Engineer: What surface does this antibody Fv cover on its target, a type VI secretion protein?

The target: MGSPVSLKGHMHVCPKVDPGPRPHIGGPVISTQQSFVTVDGIPIATVGDTCICTGVPTNDGIASGSTIANINGKSIARQGDPCDHGGKLTQGVPWLTFE

The starting Fv: VH: DVQLQESGPGLVKPSQSLSLTCTVTGYDSKSIYAWNWIRQFPGNKLEWMGYIINFSRTIYNPSLKSRISITRDTSKNQFFLQLNSVTTEDTATYYCAITKLNFLYWGQGTLVTVSA VL: DIVLTQSPTIMSVSPGEKVTLTCSASSSVSTYNMYWYQQKPGSSPKVWIYSTSNLYSGVPARFSGSGSGTSYSLTISSMEAEDAASYFCLQTNSHPYTFGGGTKLELK

Co-folded model of the target and the binder:
């Protein structure tokens, strides 16, 4: 039903490969647009938040999230939600879910 | 370090309501946690009863859904269990527990006996 | 509901023996969402192993956890007297959260 909410520090995978080849690989959510709604002190991620791709200097972003829940007008990001480079978030808080 | 303590009557009569309080310290009051009730029957079987998140969102075990209510006082370090229409089959040790990210941190438990 | 089955209900083991406790699930459980709790008489359950294979702080290195899908286990490489307790698996993959029936591990 709902998907587990992702937090700052939760991982994404990125399938993109730049010329060379330079795989993006993926990495954690490193920057969140808000810091007030937290789980055990760790900010909840929302659409537009920044994920690092450890294989390249270019960062990824969270592309879409919950259809029903938002913080400051930004949808809550969840495990399985897509990122801008075509990957997805791979971690979330299993007891905190939104559709 | 989080600490939880259950309190309430140890004896409840059949057909009445069981009401328990959990007092919690050592958590970040600005953060989201799951605030759980779990019970352990004679014979040691454990049953997750439900939890409350963000002071109003609740998820209950369907086996209890028509009888259970979990609430939290937004101004206090407490959350509450109410179980209606109890029978002797509700005799158990009741635990409150907080979920911090991944795991349950349990209180000490309180025995509630349902008997005439 | 996901039913977790732990058998046998009671297991008697001699000191120094290897112990394997099993937890079978009625449907697939993510390894992230499988937990083991230890309980001694008169005490509340304590998290012992989280996310299948991670030992909680202070748990002796003789303990390990493994599994995937519907089959999970907790292993003690060499039984010690202090390991005598009841062990419960817990899944948080789906609501309602469910515990196994437990295995009481006794020292022979």
């Amino acid at each position: 039903m709902g998907s587990p909410v992702s937090l700052k520090g939760h991982m994404h995978v990125c399938p993109k490969v730049d010329p060379g080849p330079r795989p993006h690989i993926g990495g954690p959510v490193i920057s969140t647009q808000q810091s007030f709604v937290t789980v055990d002190g760790i900010p909840i991620a929302t659409v537009g938040d920044t994920c690092i791709c450890t294989g390249v200097p270019t960062n990824d972003g969270i592309a879409s999230g919950s259809t029903i829940a938002n913080i400051n007008g930004k949808s809550i990001a969840r495990q399985g939600d897509p990122c801008d480079h075509g990957g997805k978030l791979t971690q979330g808080v299993p007891w905190l879910t939104f559709e | 370090d989080v600490q939880l303590q259950e309190s309430g009557p140890g004896l409840v009569k059949p057909s009445q309501s069981l009401s328990l309080t959990c007092t919690v310290t050592g958590y970040d009051s600005k953060s989201i946690y799951a605030w759980n009730w779990i019970r352990q029957f004679p014979g040691n079987k454990l049953e997750w009863m439900g939890y409350i998140i963000n002071f109003s969102r609740t998820i209950y075990n369907p086996s209890l859904k028509s009888r259970i209510s979990i609430t939290r006082d937004t101004s206090k370090n407490q959350f509450f269990l109410q179980l209606n229409s109890v029978t002797t089959e509700d005799t158990a040790t009741y635990y409150c527990a907080i979920t911090k990210l991944n795991f349950l941190y349990w209180g000490q438990g309180t025995l509630v006996t349902v008997s005439a | 509901d996901i039913v977790l089955t732990q058998s046998p209900t009671i297991m008697s083991v001699s000191p120094g023996e290897k112990v394997t406790l099993t937890c079978s699930a009625s449907s697939s459980v993510s390894t992230y969402n499988m937990y083991w709790y230890q309980q001694k008489p008169g005490s509340s359950p304590k998290v012992w192993i989280y996310s299948t294979s991670n030992l909680y702080s202070g748990v002796p290195a003789r303990f390990s956890g493994s599994g995937s899908g519907t089959s999970y286990s907790l292993t003690i490489s060499s039984m010690e007297a202090e390991d005598a307790a009841s062990y419960f698996c817990l899944q948080t993959n789906s609501h309602p959260y469910t515990f196994g029936g437990g295995t009481k591990l006794e020292l022979k």

Analyst: Mostly loops, around T38 to I42 and P94 to F98. I prefix binder residues with HC or LC for the heavy or light chain, each numbered sequentially; unprefixed residues are the target's. The structures are predictions and the outcomes come from scoring their interfaces, so nothing here is measured.

Engineer: The first trial is LC N33Y, where the asparagine only grazes P94. What happens?

Analyst: It ranks better and becomes the parent, the best design so far, on which the next trial builds. The tyrosine lies against P94 and Q79 and hydrogen-bonds to Q79 and the G92 backbone. Its length probably bridges a gap asparagine cannot. LC Y32 and LC Y97 also gain hydrogen bonds.

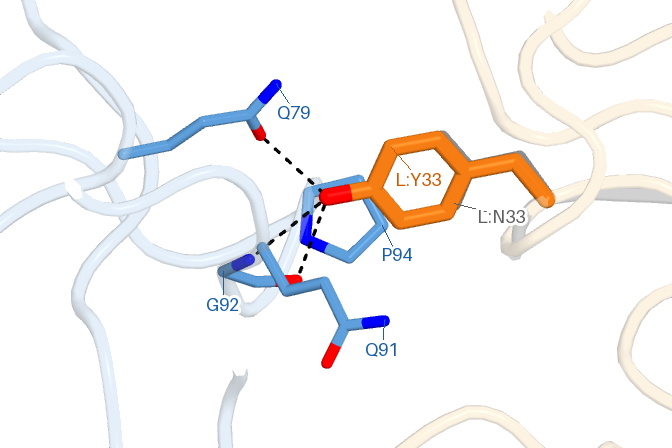
LC N33Y near Q79, G92 and P94, old binder overlaid on the new pose, with the old side chain gray, the new orange and target residues blue. Here and below, any dashes link polar atoms that lie close in one sampled model; only those that persist from model to model count as bonds in the text.

Engineer: Next come HC S31L, LC Y32R and LC Y97P. The serine hydrogen-bonds to T38 and the G41 backbone, the tyrosines to H10 and the W95 backbone respectively.

Analyst: Together they rank far worse than the parent. No reliable pose emerges, so lost hydrogen bonds are only a possible cause.

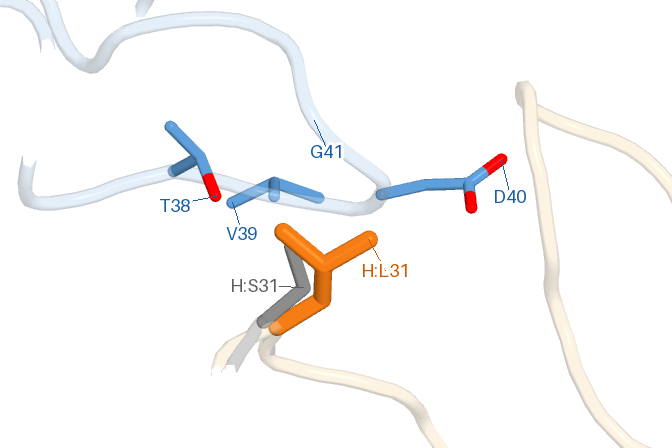
HC S31L overlaid on the parent's pose beside T38, D40 and G41.

Engineer: What about LC T92M, where the threonine rests against P94?

Analyst: The modelled interface improves, and the substitution is kept. Methionine touches the same proline; its flexible, nonpolar chain may fit the ring more closely.

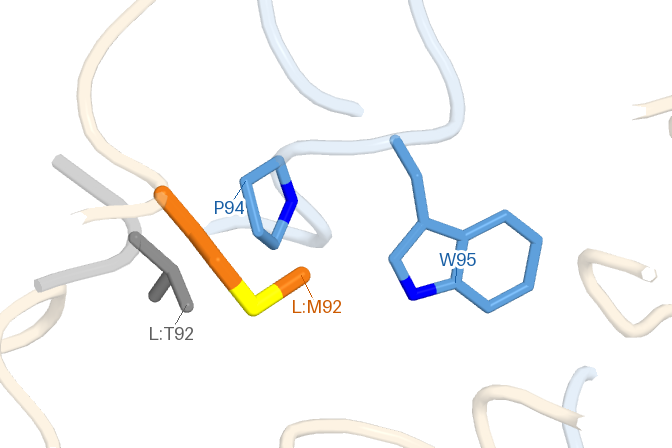
LC T92M beside P94 and W95.

Engineer: And HC K100T, LC H95I and LC Y97L? The lysine contacts D40, the histidine brushes P94, and the tyrosine hydrogen-bonds to the P94 and W95 backbone.

Analyst: That set is computed to be strongly unfavorable. Without a dependable pose, no single substitution can be blamed.

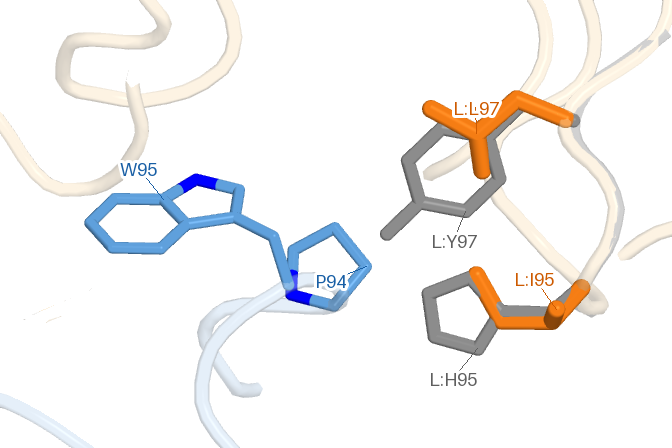
LC Y97L and LC H95I overlaid on the parent's pose near P94 and W95.

Engineer: Now HC F55M, HC T99R and HC L101Y. The phenylalanine has no consistent contact, the threonine touches W95, and the leucine meets V39, D40 and I42, its backbone hydrogen-bonding to W95.

Analyst: The variant is far inferior by the score, and its placement is uncertain. Arginine and tyrosine may overcrowd the space around W95.

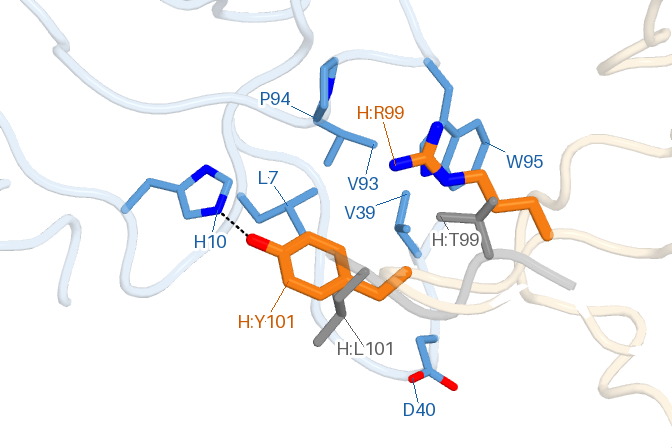
HC L101Y and HC T99R near V39, D40 and W95.

Engineer: How about HC I32L, HC R57K and the reversion LC Y33N? The isoleucine contacts T38, V39, W95 and L96, the arginine bonds to the T97 backbone, and the tyrosine holds Q79, G92 and P94.

Analyst: They rank far worse, leaving no trustworthy pose. Undoing the favorable tyrosine plausibly contributes, though its share is unknown.

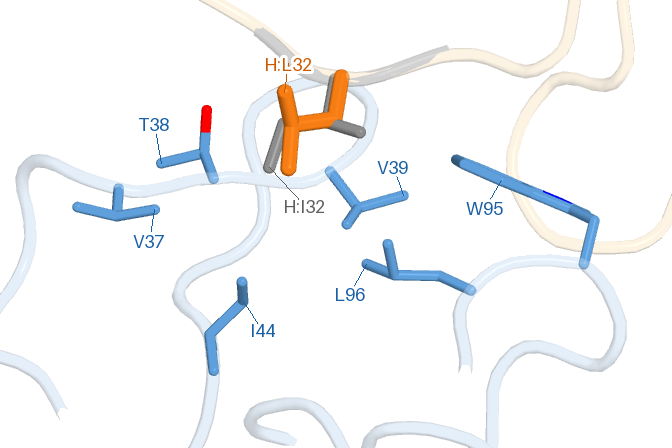
HC I32L among T38, V39, W95 and L96.

Engineer: What does HC T99S do, where the threonine sits against W95?

Analyst: It is expected to enhance affinity and joins the parent. Serine still touches W95, and dropping a methyl group perhaps lets the indole ring settle more comfortably.

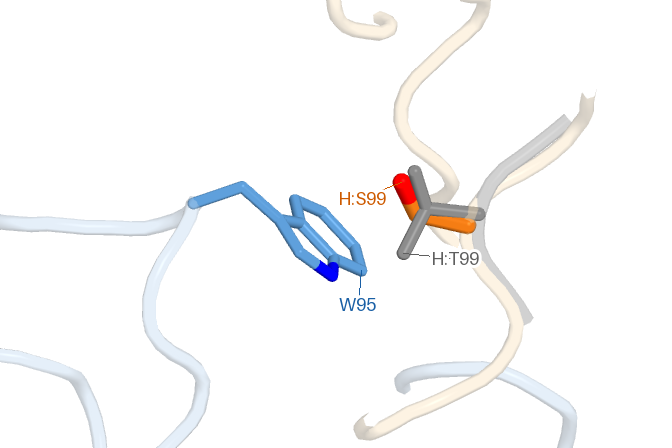
HC T99S beside W95.

Engineer: Take HC D28S, LC Y32F and LC Y97W. The aspartate skims G41, LC Y32 bonds to H10 and contacts Q91, and LC Y97 bonds to the P94 backbone.

Analyst: This combination is superior by the score, and all three carry forward. The serine has no stable contact, phenylalanine keeps Q91 without the H10 bond, and tryptophan covers P94 and W95. Broader ring packing may outweigh the lost hydrogen bonds, but no substitution is isolated.

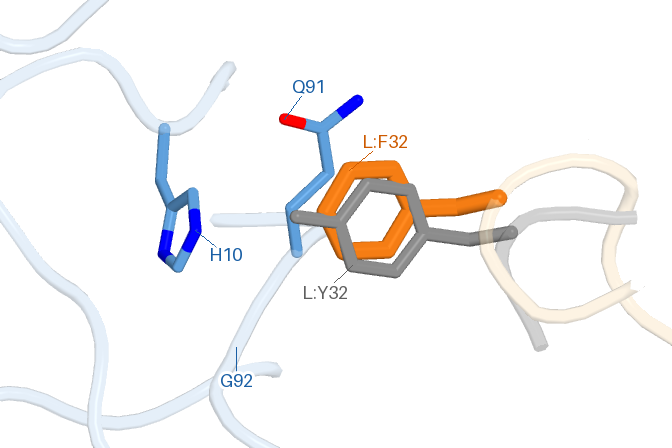
LC Y32F near H10, Q91 and G92.

Engineer: Then HC S31T, HC I59V and LC S30N? Of these, only HC S31 consistently engages the target, at T38, D40 and G41.

Analyst: The modelled interface improves, making this the parent. Threonine hydrogen-bonds to the D40 backbone and asparagine to the T90 backbone, while valine makes no lasting contact. HC K100 gains a salt bridge to D40, although HC I32 loses backbone bonds to T38 and D40, and HC Y33 loses its D40 bond. The rearranged polar network may explain the net gain.

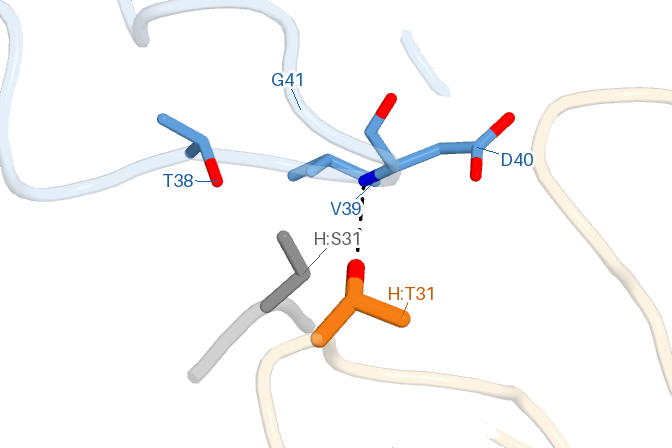
HC S31T beside T38, D40 and G41.

Engineer: What of HC K100R, at that salt bridge to D40?

Analyst: It ranks about level, so the parent keeps lysine. Arginine forms the same bridge, suggesting that either positive side chain serves.

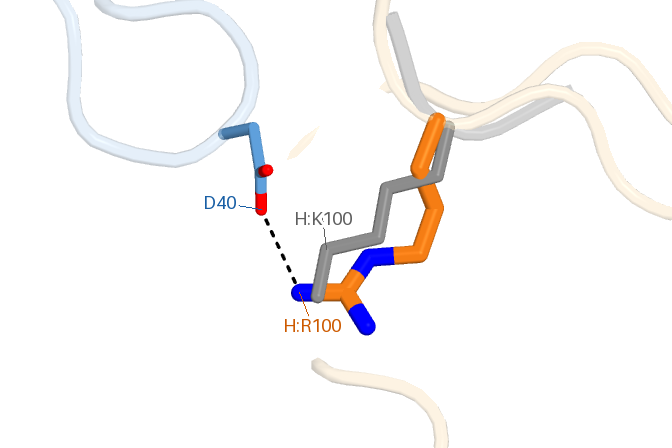
HC K100R beside D40.

Engineer: And HC L101V? The leucine contacts V39 and D40, with a backbone hydrogen bond to W95.

Analyst: It is expected to reduce affinity and is dropped. Valine touches L7 and V39 but loses D40 and the W95 bond. Elsewhere HC T31 gains hydrogen bonds, while HC N102 loses P94 and LC N30 loses T90. A shorter side chain, branched near the backbone, may shift how the Fv sits.

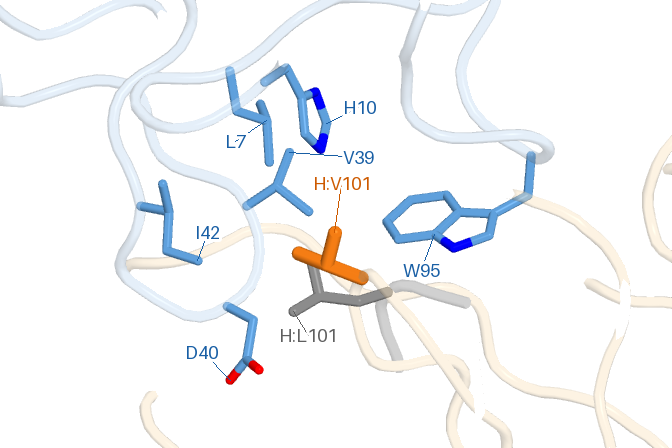
HC L101V near L7, V39, D40 and W95.

Engineer: Consider HC T31L, HC Y33W and LC F32L. The threonine bonds to D40, the tyrosine scarcely reaches W95, and the phenylalanine leans on Q91.

Analyst: They are computed to be highly unfavorable, with no credible pose to explain why. Both sets containing leucine at HC 31 fare badly, which is suggestive but not proof.

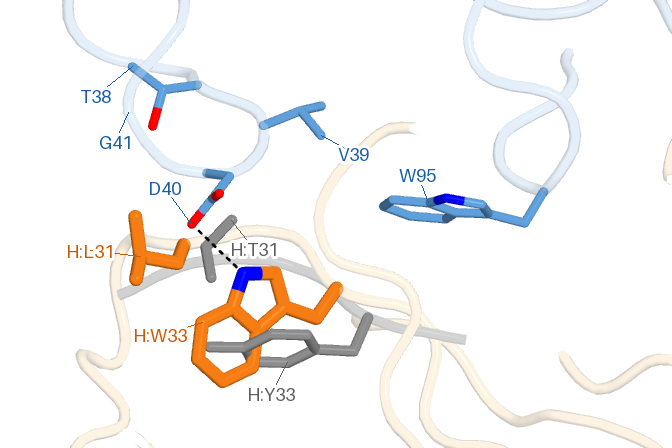
HC T31L and HC Y33W near T38, D40 and W95.

Engineer: How do HC Y33L, HC S99G and HC L101K fare? All three old residues meet W95, the tyrosine only faintly, and the leucine also touches V39 and D40.

Analyst: The modelled interface deteriorates sharply. Lysine contacts D40 and I42 and keeps the backbone bond, but the new leucine and glycine only graze W95, and HC I53 loses it. Looser packing around W95 is a likely cause.

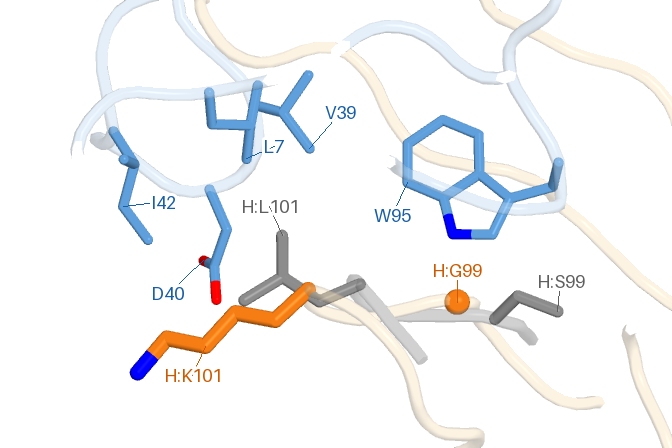
HC L101K and HC S99G near V39, D40, I42 and W95.

Engineer: What about HC A34G, HC S99A and LC Y33H? The first two positions flank W95, and the tyrosine engages Q79, G92 and P94.

Analyst: This trial ranks far worse. HC A99 retains W95, but glycine nearly loses it, and histidine keeps P94 and the Q79 bond while losing G92. Either loss could matter.

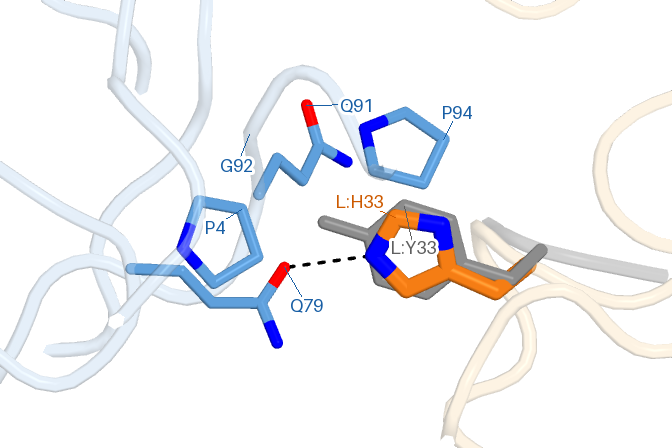
LC Y33H near Q79, G92 and P94.

Engineer: And HC A34Y alone, replacing the alanine against W95?

Analyst: By the score it is far inferior. No pose is convincing; the large ring probably takes up room that W95 needs.

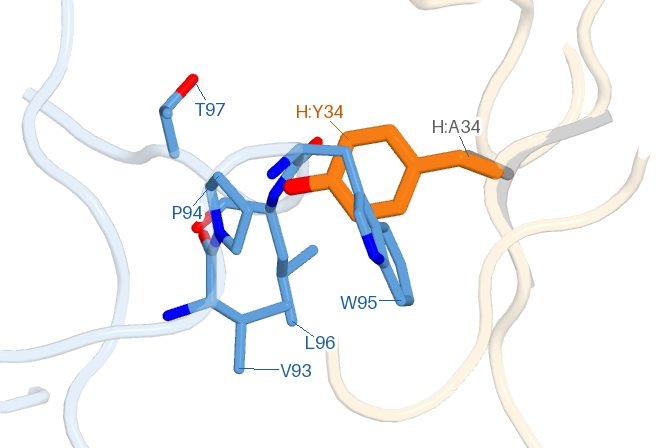
HC A34Y overlaid on the parent's pose near P94, W95 and L96.

Engineer: Which design is best overall?

Analyst: The one carrying HC D28S, HC S31T, HC I59V, HC T99S, LC S30N, LC Y32F, LC N33Y, LC T92M and LC Y97W. It ranks far better than the start, with a confidently predicted interface.

Its sequence: VH: DVQLQESGPGLVKPSQSLSLTCTVTGYSSKTIYAWNWIRQFPGNKLEWMGYIINFSRTVYNPSLKSRISITRDTSKNQFFLQLNSVTTEDTATYYCAISKLNFLYWGQGTLVTVSA VL: DIVLTQSPTIMSVSPGEKVTLTCSASSSVNTFYMYWYQQKPGSSPKVWIYSTSNLYSGVPARFSGSGSGTSYSLTISSMEAEDAASYFCLQMNSHPWTFGGGTKLELK

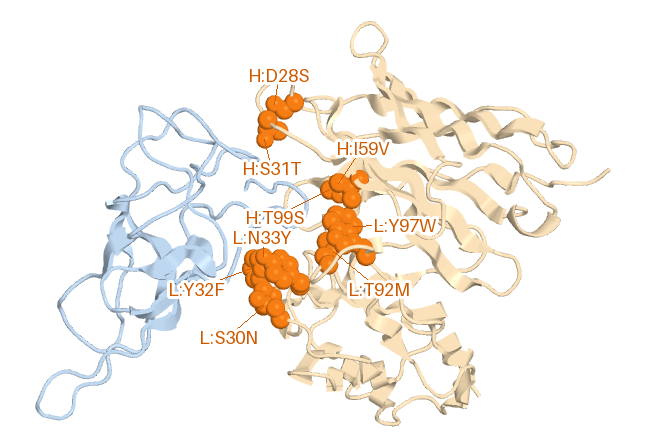
The whole final complex, target pale blue and binder pale orange, with side chains changed from the start as orange spheres.

Engineer: So what does this target want from a binder?

Analyst: The predictions favor a snug enclosure for W95: small alanine at HC 34 and serine at HC 99, bordered by HC I32, HC Y51 and HC I53, with leucine at HC 101. Around P94 they favor methionine at LC 92 and tyrosine at LC 33, which also reaches Q79 and G92. Tryptophan at LC 97 and threonine at HC 31 fit too, though their support comes only from combinations. D40 pairs with lysine or arginine at HC 100. Avoid bulk at HC 34 and valine at HC 101, and, more tentatively, glycine beside W95, arginine at HC 99 and leucine at HC 31.